The target is a thiol-disulfide isomerase or thioredoxin from Hyphomicrobiales.

Target sequence: MLVTVASLASLALGGALPGHATAPLPLGAAPPPLALASLDHGRQDLAALHGRPVIVHFFATWCAPCREEMAGLARLATRRAAGGLAVLAVDVGEVKVRVGRFFEAQPVPFPVLLDEDRAALKAWKVAGLPASFVLDAGHTLRLHADGPVEWDDPATERLLDSLADPAAAPLGAGLPPLNDDQTPRESSP

Starting minibinder, 65 residues: MKNYEVMWGSDIEPSKELLEKLKKLAAEGKLEEAKEEVEKYLKEQGSDRPVMVEPDGDELDVLEF

Backbone model:
């Protein structure tokens, strides 16, 4: 089969120069589109979830910190499903068979989208794994976390509650990081 | 020594020499050095994008962001 190089001229000026790190997605804006095949939930389209808050979570099965937080994300998704929260987990750069094998051993209650060619990774300006993006019901990007998150933290629950309120808290309130013995406020005498 | 397969996640093609070096470094447990070699190679090819390099079973996974 001939591989046709589709020359899509990118109109993303000012940040998409070859070889340069790109700026993160702006908080308060609409996110890039996301429409991908999933492991076992058919094709998923972020736009179809409009009206629901969404966590878009980038990971890879070989990524150790990604694995460390996955159970917490699964518990959160289960707790907040009745409240309308959707979670889209985006696996980066892996073939379906490898991803399927991983989740057969460790099922999760949300779709696992397959970003095999890393196009979503690039469009969402992801610069490390894991990475999480929290959208309100109108799909405005409200929160971004680089690195693993403590999904069971009461602060996380409060932030997610604010997404449903028209008087929601200011943008950029931070998701608490998953800590392995680092708690800055506990170091006080 | 473990024989790693390198799972390469960048649009910039790796040289055979780099792949052999990565397998050797991974087998020696020198994973920070393997990451430095990937960063050096990609920088020489014109990329300063972040990378992640991690072992998983018999595989060494390389991802350029």
């Amino acid at each position: 089969m001939l591989v046709t190089v589709a020359s899509l001229a990118s109109l993303a000026l000012g940040g998409a120069l070859p070889g340069h790190a790109t700026a993160p997605l702006p908080l308060g804006a609409a996110p890039p589109p996301l429409a991908l095949a999933s492991l076992d939930h058919g094709r998923q389209d972020l736009a179809a979830l409009h009206g629901r808050p969404v966590i878009v979570h980038f990971f890879a099965t070989w990524c150790a910190p990604c694995r460390e937080e996955m159970a917490g994300l699964a518990r959160l998704a289960t707790r907040r499903a009745a409240g309308g929260l959707a979670v889209l987990a985006v696996d980066v750069g892996e073939v379906k068979v490898r991803v399927g094998r991983f989740f057969e051993a460790q099922p999760v209650p949300f779709p696992v989208l397959l970003d095999e060619d890393r196009a979503a990774l690039k469009a969402w300006k992801v610069a490390g794994l894991p990475a999480s993006f929290v959208l309100d019901a109108g799909h405005t990007l409200r929160l971004h976390a680089d690195g693993p998150v403590e999904w069971d933290d009461p602060a996380t629950e409060r932030l997610l509650d604010s997404l449903a309120d028209p008087a929601a808290a200011p943008l950029g309130a931070g998701l608490p990081p998953l800590n392995d013995d680092q708690t800055p406020r506990e170091s006080s005498p | 020594m473990k024989n790693y397969e390198v799972m390469w996640g960048s649009d910039i093609e790796p040289s055979k020499e780099l792949l052999e070096k990565l397998k050797k470094l991974a087998a020696e447990g020198k994973l920070e050095e393997a990451k430095e070699e990937v960063e050096k190679y990609l920088k020489e090819q014109g990329s300063d994008r972040p990378v992640m390099v991690e072992p998983d079973g018999d595989e060494l996974d390389v991802l350029e962001f």

All structures are computed, and every statement about binding rests on a prediction of the interface rather than a measurement.

When S10D and F65I are introduced into the starting design, which serves as the first template, predicted binding is greatly weakened. In the template, binder loop residue S10 grazes target R118, while the C-terminal F65 lies against target L121 and the V126–L129 loop. Isoleucine offers that patch less surface than a phenyl ring, but the variant cannot be placed reliably on the target, so neither substitution can be singled out.

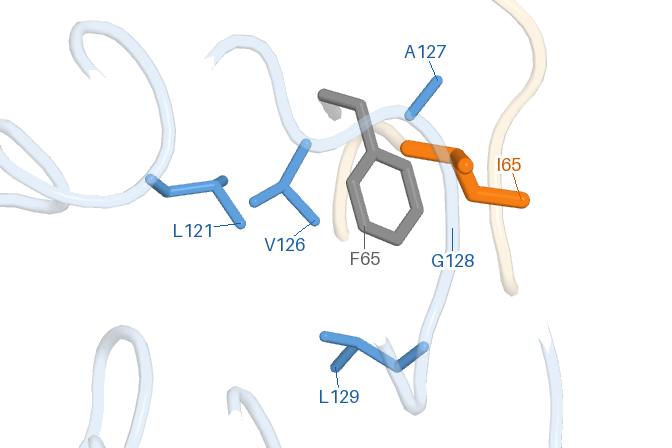
F65I overlaid on the template's pose near target L121 and V126–L129, with the old side chain gray, the new one orange and target residues blue. Each close-up shows one of several predicted models, with close polar atoms joined by dashes; the description keeps to bonds found in a majority of the models.

On this prediction, G9W, D11W and M52W would make binding much weaker. In the template, the backbone of G9 in strand 1 hydrogen-bonds to target R118, loop residue D11 forms salt bridges with target R118 and K122, and M52 in strand 2 rests on target W62 and C63. No dependable binding mode emerges, perhaps because three bulky indoles crowd the interface while a complementary charge is removed.

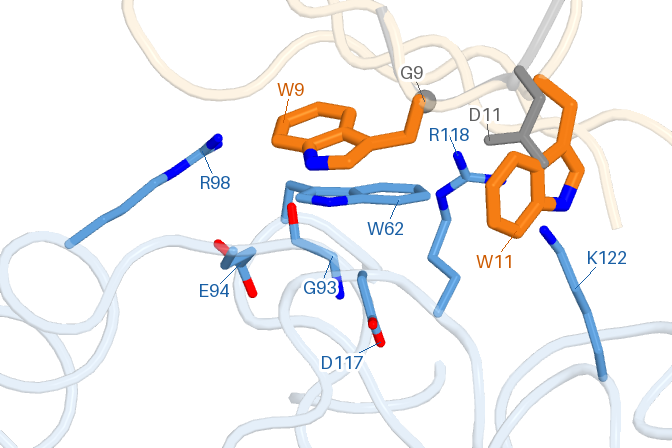
D11W and G9W overlaid on the template's pose, with target residues including W62, R118 and K122.

With D11Q, E59Y and F65Y, expected binding goes down sharply. Binder D11 and strand 3 residue E59 lose the charges that pair them with target R118 and K122, and with target R98, respectively. Tyrosine also adds a hydroxyl to the ring facing the target's largely nonpolar V126–L129 loop. Any of these could contribute, as the modelled complex is too uncertain to show new contacts.

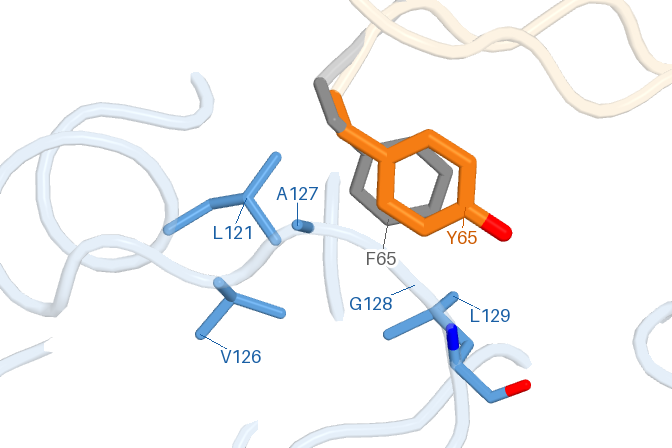
F65Y superimposed on the template's pose beside target L121 and V126–L129.

When E59F, D61Y and F65I enter the template, predicted binding is improved. F59 gives up the salt bridge to target R98 and finds no lasting partner. In strand 3, Y61 keeps contact with target W62 and trades its own R98 salt bridge for packing and a hydrogen bond to that arginine. I65 reaches only target A127 and G128, while binder E64 gains a backbone hydrogen bond to target R118. The new interactions at 61 and 64 plausibly outweigh the losses, and this variant becomes the template.

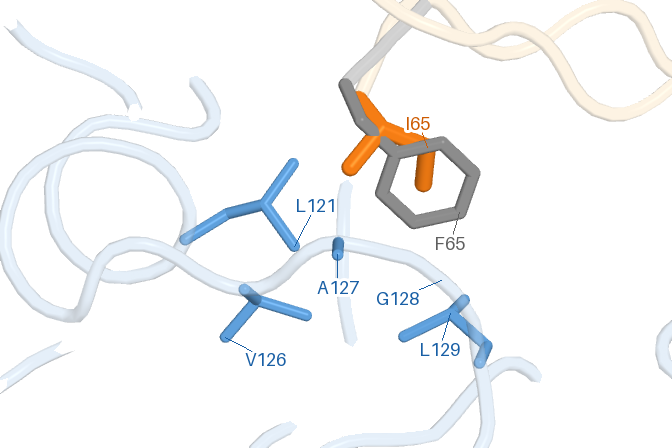
F65I beside target L121, V126, A127, G128 and L129.

As modelled, M52W and D56H would make binding far weaker. Both lie in binder strand 2 and stay against target W62, but position 52 exchanges target L129 for P65, and H56 lacks the aspartate's salt bridges to target R67 and R98. Binder Y61 also stops packing against R98. Lost charge pairing and the bulk of the indole are both reasonable explanations.

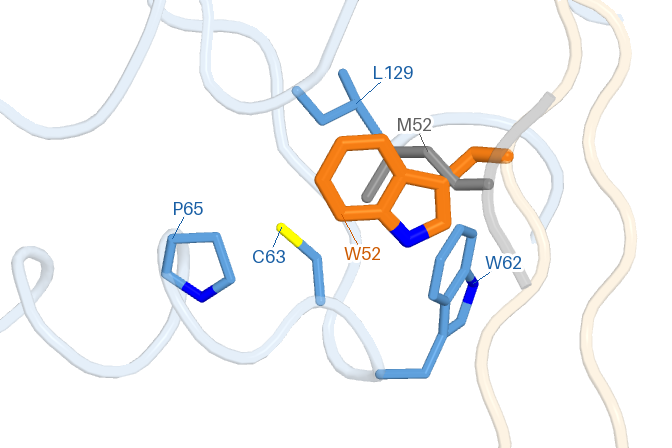
M52W with target W62, C63, P65 and L129.

With F59E and Y61H, computed binding goes up. Restoring binder E59 recovers the salt bridge to target R98 at a position where phenylalanine makes no steady contact. H61 no longer packs against R98 as tyrosine does, but it sits against target W62 and hydrogen-bonds to both residues. A compact polar ring seems well suited to this site, although the two substitutions share the credit. Both are carried into the template.

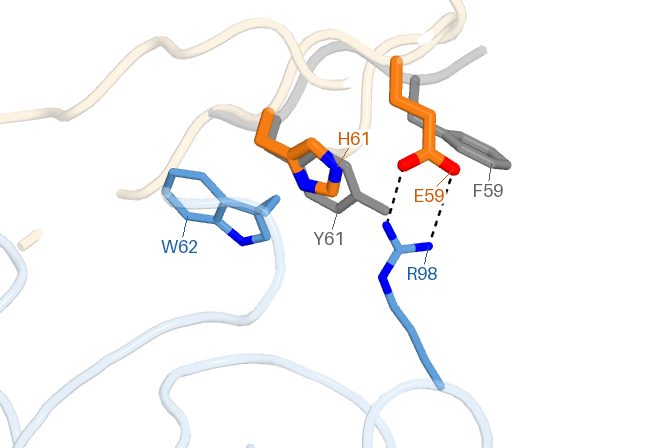
Y61H and F59E with target W62 and R98.

Introducing R49Y, E59Y and H61L greatly weakens predicted binding. Binder loop residue R49 only brushes target T22 and K122 in the template, whereas E59 and H61 supply polar bonds to target R98 and, for H61, to W62. Tyrosine cannot preserve the salt bridge, nor leucine the side-chain hydrogen bonds, which may be why the variant has no well-defined placement.

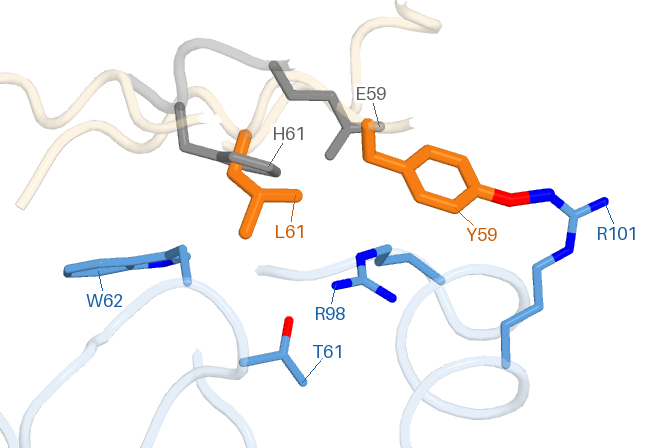
H61L and E59Y near target T61, W62, R98 and R101.

The prediction is that D11T, H61I and L63I would make binding much weaker. Binder L63, in strand 3, nestles among target W62, V92, R118 and L129 in the template. The variant reshapes this side chain while removing the D11 charge that faces target R118 and K122 and the H61 ring that bonds to W62 and R98. Its position on the target is unresolved, leaving these effects inseparable.

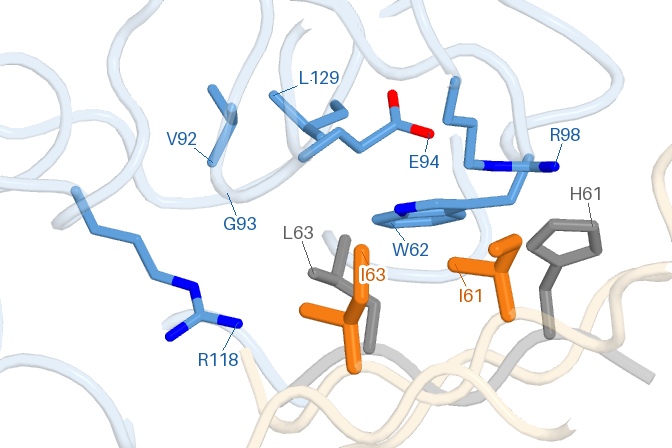
L63I and H61I among target residues including W62, V92, R98, R118 and L129.

Modelled binding falls steeply with S10E and I65W. In the template, S10 lies at the fringe of target R118, and I65 contacts target L121 and A127. No reliable complex is obtained for the variant. Tryptophan may be too large for the terminal site, but both variants with an acid at binder position 10 fare badly, so S10E is also suspect.

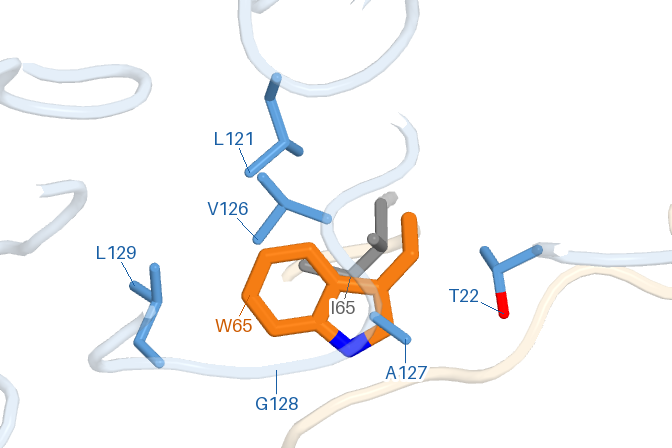
I65W near target T22, L121 and V126–L129.

When E59H and L63E are placed in the template, binding is predicted to be severely weakened. H59 retains only a glancing contact with target R98. E63 stays against target W62 and R118 and forms a salt bridge with the latter, but leaves target V92 and L129. Binder D11 loses its bridge to R118, D56 its bridge to target R67, and H61 its hydrogen bond to W62. New contacts from binder P50, E54 and I65 do not compensate, which suggests that a charge suits the leucine's site poorly.

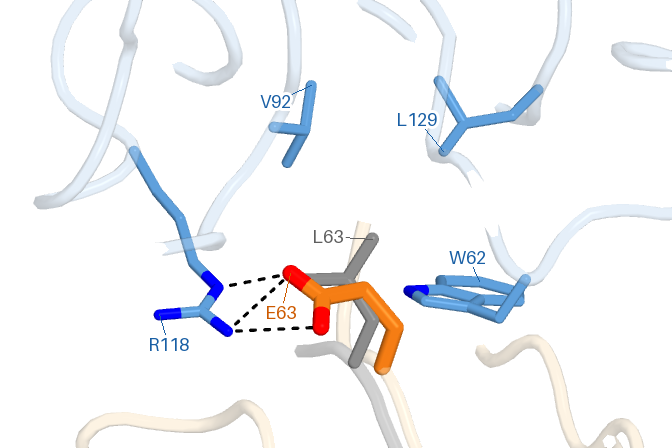
L63E among target W62, V92, R118 and L129.

On this prediction, D11Y, P55K and D56L would leave binding far weaker. Y11 merely skims target K122 in place of the salt bridges to R118 and K122, and L56 keeps target W62 but loses the bridge to target R67. Binder position 55, in strand 2, has no steady contact before or after. The binder shifts and its H61 loses the hydrogen bond to W62, consistent with the two aspartates helping to hold it in register.

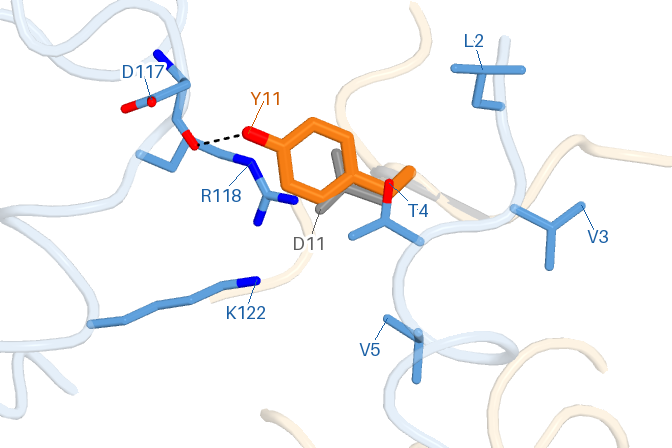
D11Y with the template overlaid on the new pose, near target residues including D117, R118 and K122.

With E59Y and L63I, expected binding drops a long way. Y59 makes only marginal contact with target R98, where glutamate forms a salt bridge. I63 still meets target W62, V92 and R118 but no longer L129. Because an earlier variant improves despite losing the E59 bridge, the altered branching at binder position 63 may well contribute, though it is not tested alone.

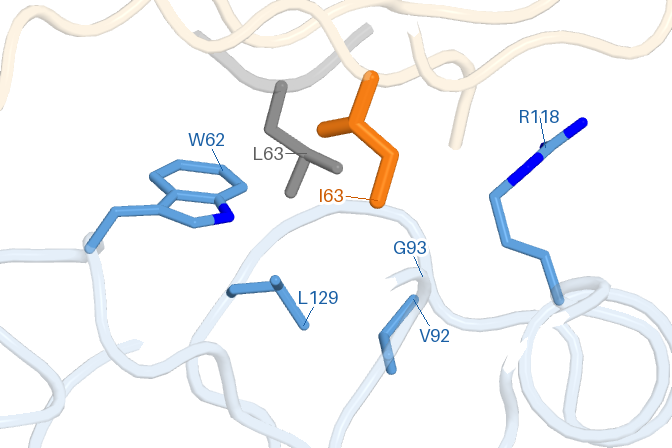
L63I with target W62, V92, G93, R118 and L129.

When D48A and E64S are introduced, computed binding is weakened. Binder loop position 48 loses a faint contact with target H20. In strand 3, E64 has a backbone hydrogen bond and a salt bridge to target R118, whereas S64 pairs its backbone with that of target L129. The binder adopts a different pose, in which the new bond apparently does not repay the loss.

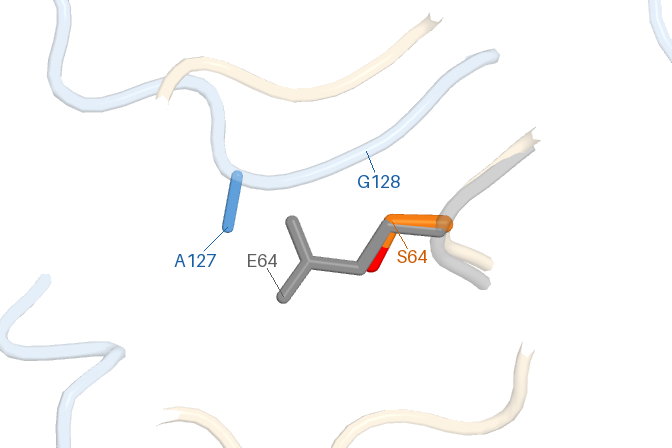
E64S near target A127 and G128, with the template superimposed on the new pose.

As predicted, D11L and K43H would make binding much weaker. L11 scarcely reaches target R118, and the salt bridges to R118 and K122 are gone. The binder moves, and its H61 no longer hydrogen-bonds to target W62. Position 43, in binder helix 2, has no persistent target contact with either side chain, so loss of the aspartate is the likelier cause.

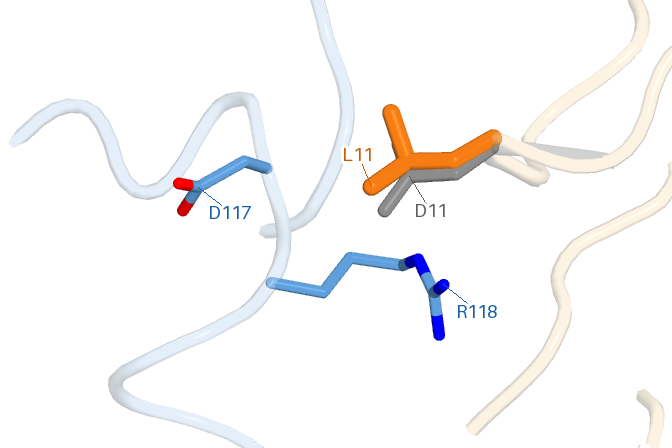
D11L near target D117 and R118, with the template overlaid on the new pose.

Predicted binding goes down heavily with E54I and E64S. In the template, E54 in strand 2 leans on target W62, and E64 engages target R118 through both backbone and side chain. Removing two acids may reduce attraction to this arginine-rich surface, but the variant has no trustworthy pose from which to confirm that.

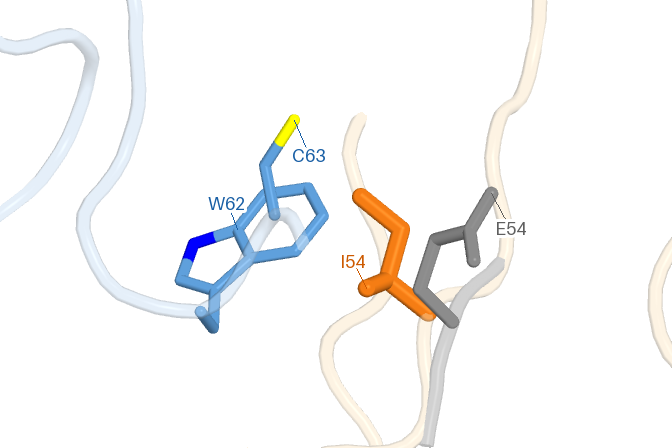
E54I overlaid on the template's pose beside target W62 and C63.

Adding D11E, D48Y and H61F to the template weakens modelled binding. The longer E11 keeps the salt bridge to target K122 but not the one to R118. F61 lies against target W62 and R98 without the hydrogen bonds that histidine makes. Binder Y48 gains contact with target P18 and G19, and binder E54 bonds to the backbone of target A64, yet these additions seem to count for less than the polar interactions lost.

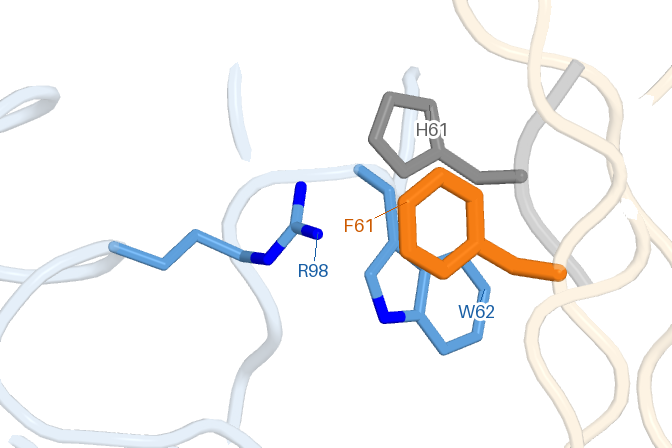
H61F with target W62 and R98.

On this prediction, G9A and I65F would make binding stronger. A9 forms a backbone hydrogen bond to target R118, which glycine only grazes in the template. F65 extends the isoleucine's contacts with target L121 and A127 to include V126, G128 and L129. The pose shifts, and binder M52 gains target C63. Broader coverage by the ring and a stiffer strand 1 could both help, and the variant becomes the template.

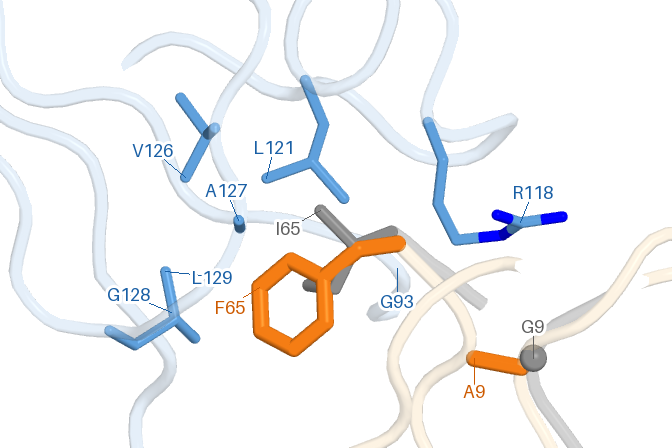
I65F and G9A with target G93, R118, L121 and V126–L129.

With G29S and R49Q, expected binding stays about where it is. Binder loop position 29 has no steady contact with the target as either glycine or serine. Q49 gives up the arginine's packing against target K122, which suggests that this contact contributes little. The template is retained.

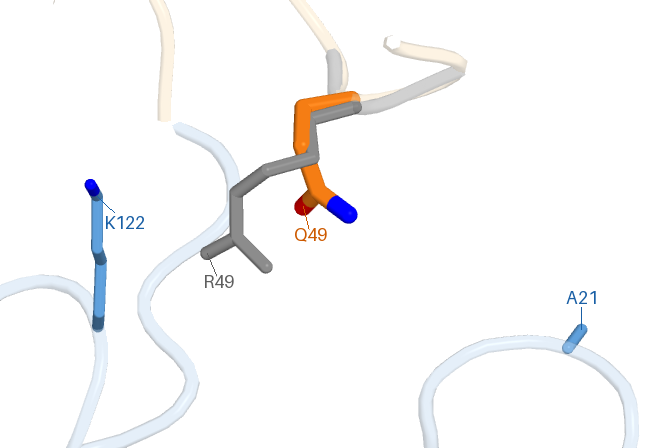
R49Q near target A21 and K122.

The best design overall is the template obtained with G9A and I65F: MKNYEVMWASDIEPSKELLEKLKKLAAEGKLEEAKEEVEKYLKEQGSDRPVMVEPDGDELHVLEF

Because E59 and F65 have both been restored, it differs from the start only by G9A and D61H. Its interface is modelled with confidence, and its predicted binding is far stronger than that of the starting design.

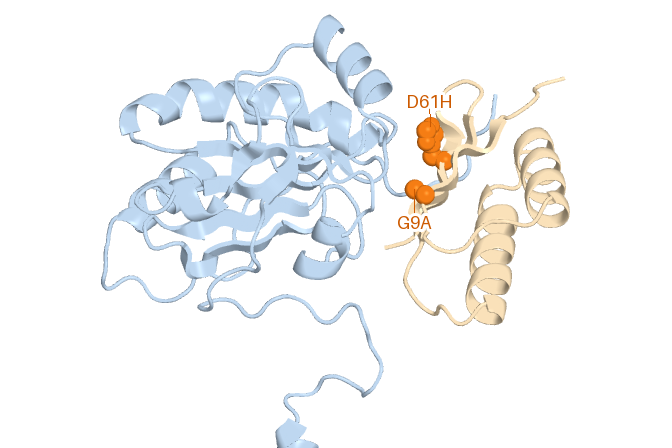
The whole final complex, with the target pale blue, the binder pale orange and the side chains that differ from the start as orange spheres.

The predictions favor a binder that covers target W62 and the nearby nonpolar surface while pairing acids with the surrounding basic residues. Binder M52, E54, D56, H61 and L63 all gather on W62. Leucine at 63 also reaches target V92, R118 and L129, and phenylalanine at 65 spans target L121 and the V126–L129 loop, where isoleucine is tolerated but covers less. At binder position 61, the favored residue is histidine, a small ring that combines packing with hydrogen bonds to target W62 and R98.

Among the charged positions, the models prefer binder D11 against target R118 and K122, D56 against target R67 and R98, and E59 against R98. Backbone hydrogen bonds from binder A9 and E64 to target R118 complete the interface, while binder positions 29 and 49 accept the small polar changes tried.

Since every variant combines substitutions, the liabilities are inferences. On the binder, the predictions argue against removing the acids at 11, 54, 56 or 64, adding one at 10, placing tryptophan at 9, 52 or 65, using a purely nonpolar side chain at 61, or replacing L63 with a charged or β-branched residue.